Student: The target is the DNA/RNA-binding protein Alba from Nanoarchaeum equitans: MPEVFIGKKPLTNYVMAVVMQFMQGANEVVIKARGRNISRAVDVAERVRKRFLAGQVDVGDIKIDSEEVVDPATGQKRTVSTIEIKLVKK

The starting nanobody is: QWQLVESGGGLVQAGGSLRLSCTASGFTVSRKVMGWYRQTAGNEREWVAFIFPSGRTYYADSVKGRFTISRDNAKNTVYLQMNSLKPEDTAVYYCATRRGPRSVDFSWGQGTPVTVSS

Predicted complex (target, then binder):
């Protein structure tokens, strides 16, 4: 199942990656993000659903979780939130 | 090897029009999602428009009704017709396509500068 991890690149890069997976025959695409990128993941999902593929995909399962990460510079541990947003072809 | 060359930029007064061109080599523009982006100094590149292989087009809210993306498949060229230009449209305009079906990276042209004076 195709996955798109949301990072710091322009939002349109991720939107286009998701759209192209569906155009190449995927029935589902999972959008994944951590921490501050979670709102960007929602923005990607909504722009795909409402603009680029309007009427063709919808939000399926959404999974929220958390994980522990270690700052490589300081060794400090932090808990960060995670999201997985599944878009599904209608 | 894929190349994208933008042209048609220049200085224009507010309310004016320009048509940008993007000629591709090494691939067929009608088989790719082709896009226009723009960038001002110190800022990230902003999406402007897409044209899909189907011919379907999409626009950023800031340019809807003023800009039109099109293509000429015989010339392997994508156009951006920019009407009712505003000073805030001043930017370097880039033509782009994705490097591969799973890539989040783009192949870019060198850019063509557009200046809209008040």

Tutor: All structures and binding changes here are computed predictions, not measurements.

Student: Numbering each chain sequentially, how does Phe106Asn stack up against the starting design?

Tutor: Roughly level in predicted binding, so the start remains the working design. In CDR3, Phe106 rests against target Asn13 and Met16, whereas the smaller, polar asparagine only grazes Asn13. Other contacts rearrange, which may offset the loss.

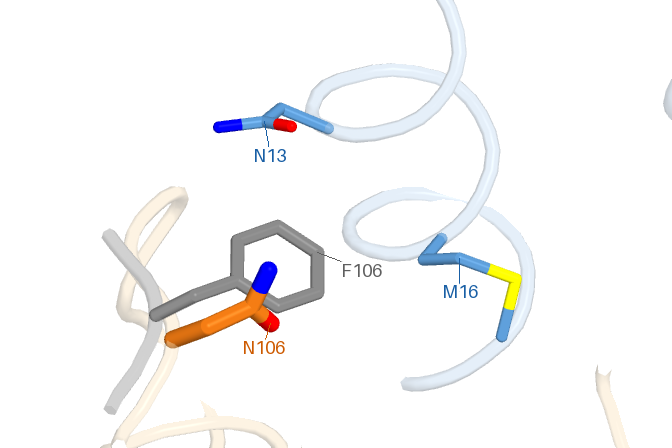
Phe106Asn near target Asn13 and Met16, with the old side chain gray, the new one orange and target residues blue. In every panel, a dashed line is a polar contact in that particular model; the text goes by what most predictions agree on, which may be fewer bonds.

Student: Could Arg31Thr + Val33Ile + Arg99Glu + Arg102Tyr cost the binder some grip?

Tutor: Yes, the predicted grip loosens, and the swaps are dropped. Of these CDR1 and CDR3 residues, only Val33 has steady contacts beforehand, with target Met16 and Met20. The variant cannot be placed reliably on the target, so contacts cannot explain the loss.

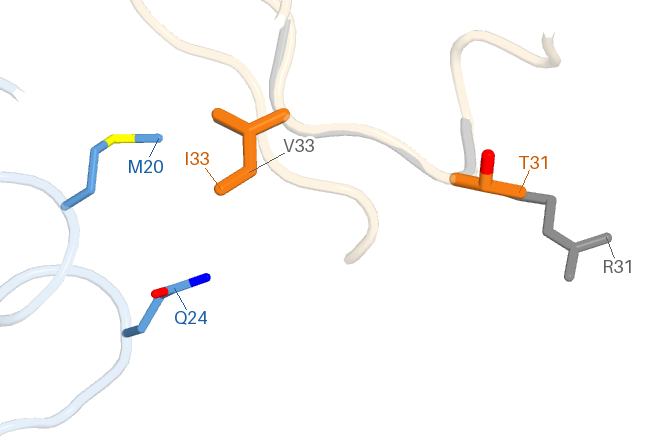
Val33Ile + Arg31Thr near target Met20 and Gln24, with the old binder laid onto the new pose.

Student: Would Tyr58Phe + Arg98Leu be expected to raise or lower binding?

Tutor: Raise it, most likely by a lot, making this the working design. In CDR2, residue 58 loses its hydrogen bond to the backbone of target Phe52, but still lies against that residue and now meets target Arg51, as does binder Trp47. In CDR3, leucine covers target Met16, Ala17 and Met20, just as arginine does. An uncharged side chain plausibly suits that greasy helical patch better, though neither swap is tested alone.

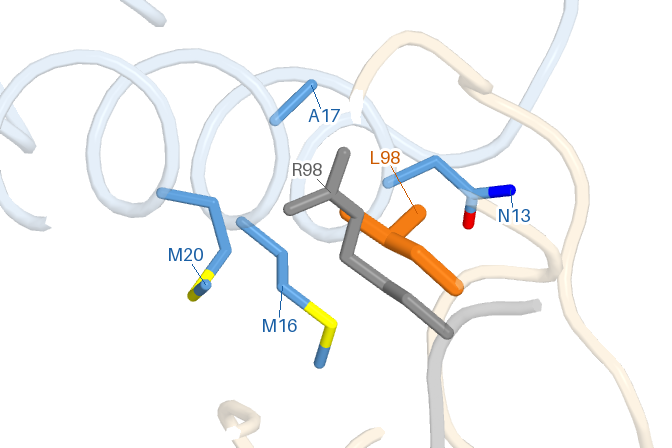
Arg98Leu beside target Asn13, Met16, Ala17 and Met20.

Student: How does Lys32Arg compare with the working design?

Tutor: About even in modelled binding, so lysine stays. Both side chains are long and positive, and from this CDR1 position both merely brush target Met20.

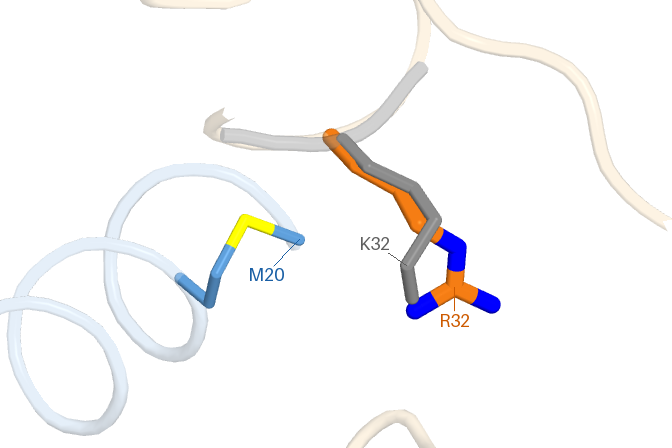
Lys32Arg near target Met20.

Student: Could Val33Leu + Phe50Leu weaken the hold on the target?

Tutor: Yes, the computed hold weakens, and the pair is set aside. Leu33 reaches beyond target Met16 and Met20 to Val19 and Met23. In CDR2, Leu50 keeps target Met16 and Phe52 but loses the ring's contact with Thr12. Touching more residues need not mean fitting better.

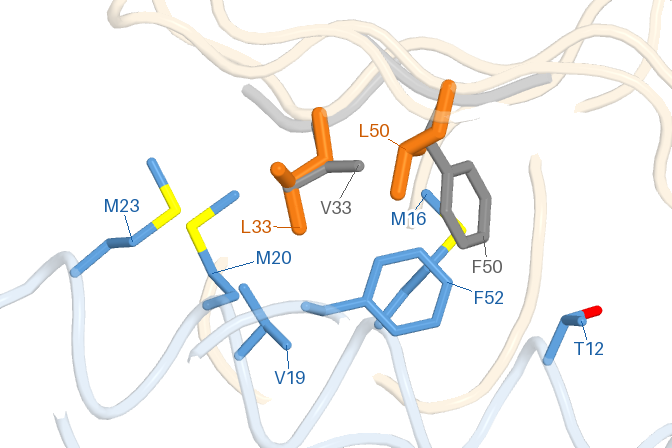
Val33Leu + Phe50Leu among target Thr12, Met16, Val19, Met20, Met23 and Phe52.

Student: Should Arg31Lys move binding up or down?

Tutor: Neither; predicted binding is about unchanged, and arginine stays. This CDR1 swap preserves the charge, and either residue only skims target Met20.

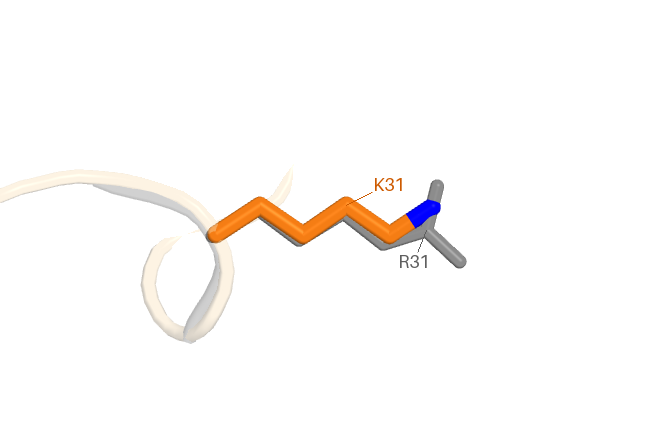
Arg31Lys, with no target residue close enough to draw.

Student: Where does Phe52Met + Arg102Leu stand against the working design?

Tutor: Behind it in predicted binding, so it is not kept. In CDR2, methionine meets the same target residues as the ring: Val19, Met23 and the target's own Phe52. Binder residue 102 hardly reaches target Gln21 either way. Binder Trp47 loses target Arg51, but this variant cannot separate the two swaps.

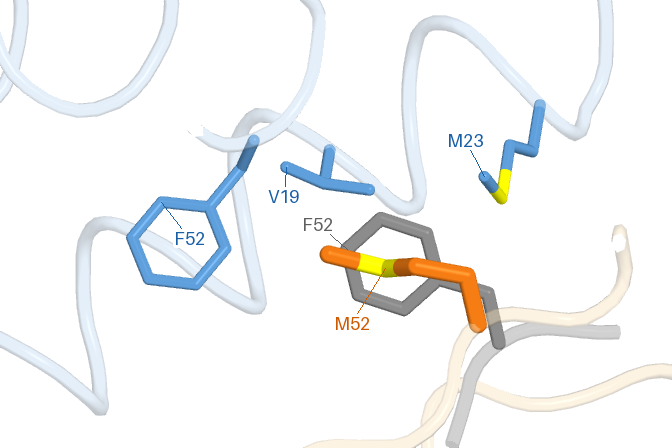
Binder Phe52Met against target Val19, Met23 and Phe52.

Student: Could Phe52Met alone cost some grip?

Tutor: Yes, the modelled grip slackens, so phenylalanine stays. Here methionine retains only target Met23, while binder Trp47 and Phe50 lose target Arg51 and Thr12, respectively. Both methionine variants suggest that a rigid ring fits this hydrophobic surface better than a flexible chain.

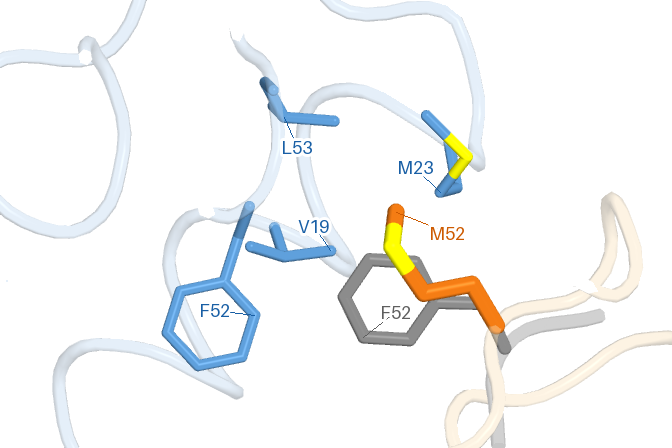
Binder Phe52Met with target Val19, Met23, Phe52 and Leu53.

Student: Would Phe52Tyr raise or lower binding?

Tutor: Lower it slightly, by prediction, so it is passed over. Tyrosine keeps the ring's contacts and adds a hydrogen bond to the backbone of target Phe52, while binder Val33 loses target Met20. Perhaps the bond does not repay the cost of taking a hydroxyl out of water.

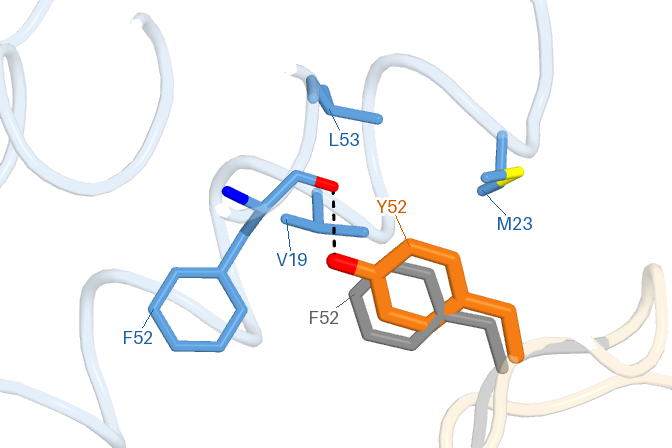
Binder Phe52Tyr with target Val19, Met23, Phe52 and Leu53.

Student: How does Val33Leu + Phe50Leu + Thr57Ile + Arg102Ser stack up?

Tutor: Slightly ahead in predicted binding, and all four enter the working design. Leu33 keeps target Met16 and Met20, while Leu50 again gives up target Thr12. Binder Phe52 and Pro53 gain contact with target Met20. The leucine pair alone fares worse, so the added swaps seem to matter, yet their contacts do not show why. Before and after, CDR2 residue 57 has no steady partner and residue 102 only grazes target Gln21.

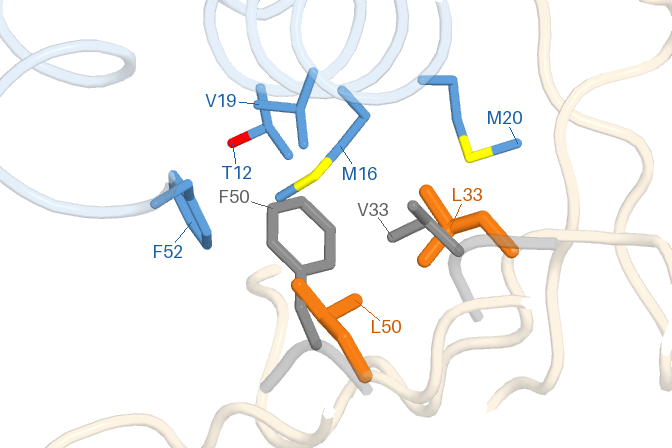
Phe50Leu + Val33Leu among target Thr12, Met16, Val19, Met20 and Phe52.

Student: Could Leu50Phe + Ser102Tyr loosen the grip?

Tutor: Yes, it is predicted to loosen, so neither is kept. Tyr102 settles against target Gln21, and the binder's framework regains target Thr12. But residue 50 loses target Phe52, and binder Leu33 and Leu98 lose target Met20 and Met16, respectively. That hydrophobic packing may be worth more than the gains.

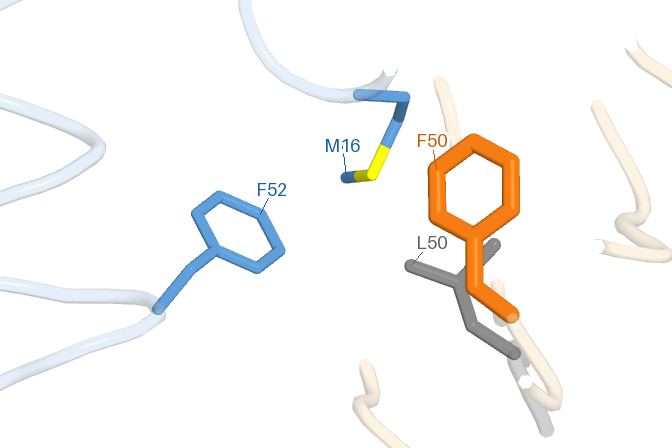
Leu50Phe beside target Met16 and Phe52.

Student: Which way would Leu33Gly + Phe52Val + Phe58Gln + Phe106His move binding?

Tutor: Sharply down, in the prediction, and the variant is discarded. Gly33 loses leucine's packing against target Met16 and Met20, and Val52 loses target Val19 and Met20. Gln58 hydrogen-bonds to target Gln56 and the Phe52 backbone, while His106 keeps its predecessor's partners. The whole binder shifts, probably because so much hydrophobic bulk disappears at once.

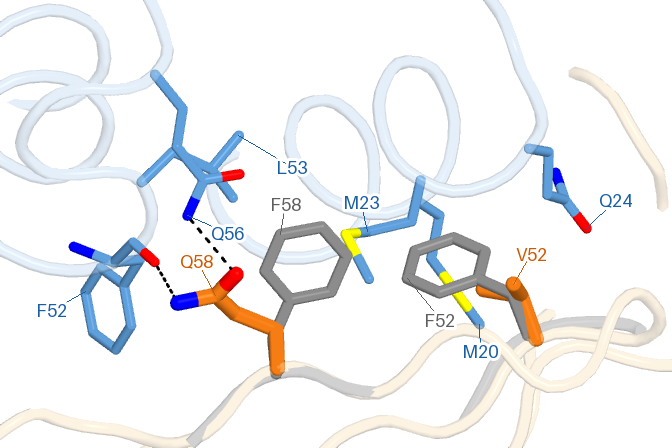
Phe52Val + Phe58Gln near target Met20, Met23, Gln24, Phe52, Leu53 and Gln56, with the old binder laid onto the new pose.

Student: How does Arg31Thr fare against the working design?

Tutor: A little ahead in computed binding, so it is carried forward. Neither side chain has a steady target contact here, which leaves the gain unexplained.

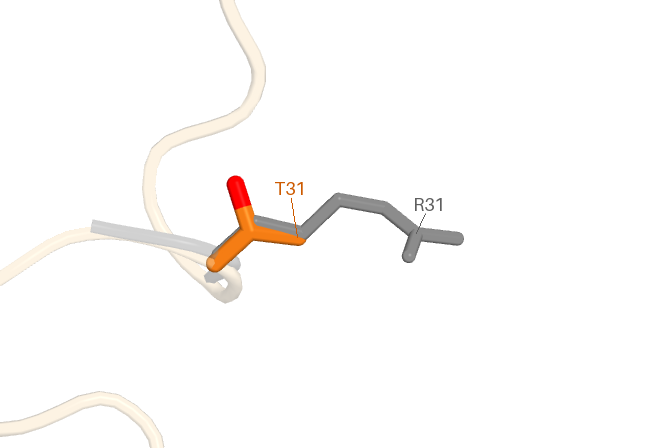
Arg31Thr, with no target residue near enough to show.

Student: Could Phe58Tyr + Ser102Arg + Ser103Thr + Asp105Ser cost any grip?

Tutor: No, the predicted grip stays about as before, and the working design is unchanged. Tyr58 restores the hydrogen bond to the backbone of target Phe52. In CDR3, Ser105 gives up the salt bridge to target Lys9, and residues 102 and 103 lose faint contacts with target Gln21 and Ala17. Gains and losses may cancel, or each may be small.

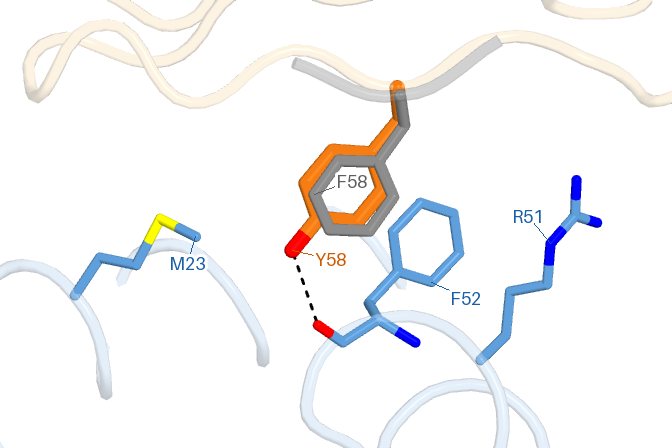
Phe58Tyr near target Met23, Arg51 and Phe52.

Student: Would Lys32Arg + Leu33Ala + Leu50Phe + Ser102Tyr be expected to raise or lower binding?

Tutor: Lower it, most likely by a wide margin, so it is rejected. Phe50 again loses target Phe52, and Tyr102 meets target Gln21. Residue 32 has no steady contact either way, but Ala33 loses target Met16 and scarcely reaches Met20. That shortened side chain may explain the steeper fall than with Leu50Phe + Ser102Tyr alone.

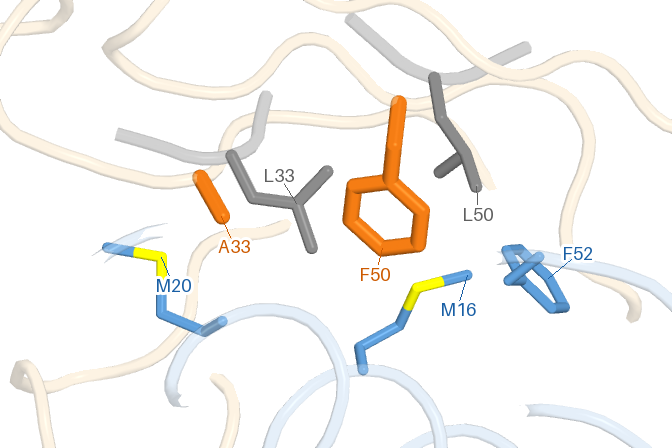
Leu50Phe + Leu33Ala beside target Met16, Met20 and Phe52.

Student: Which design comes out best overall?

Tutor: The one carrying Arg31Thr + Val33Leu + Phe50Leu + Thr57Ile + Tyr58Phe + Arg98Leu + Arg102Ser. It is predicted to bind far better than the start, with moderate confidence in its interface: QWQLVESGGGLVQAGGSLRLSCTASGFTVSTKLMGWYRQTAGNEREWVALIFPSGRIFYADSVKGRFTISRDNAKNTVYLQMNSLKPEDTAVYYCATLRGPSSVDFSWGQGTPVTVSS

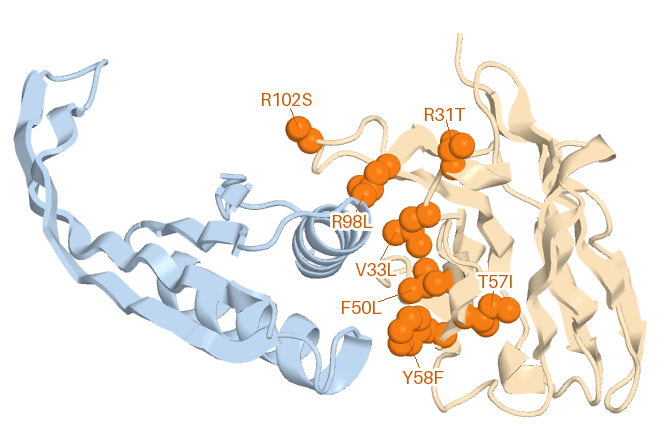
The final complex, with the target pale blue, the binder pale orange and side chains that differ from the start as orange spheres.

Student: What does this target want from a binder?

Tutor: The predictions favor hydrophobic cover for the target's helical Met16, Val19, Met20, Met23 and Phe52. The binder supplies leucines at 33, 50 and 98 and phenylalanines at 52 and 58. The large gain comes with Phe58 and Leu98 together, whereas Leu33 and Leu50 come out ahead only alongside other swaps.

Around that patch, binder Asp61 and Asp105 pair with target Arg51 and Lys9, although a variant lacking the Lys9 bridge stays level, as does one lacking the ring at binder 106. The predictions argue against methionine at binder 52, mildly against tyrosine there, and strongly against combinations that shrink binder 33 to alanine or glycine. They favor preserving hydrophobic packing over trading it for extra hydrogen bonds.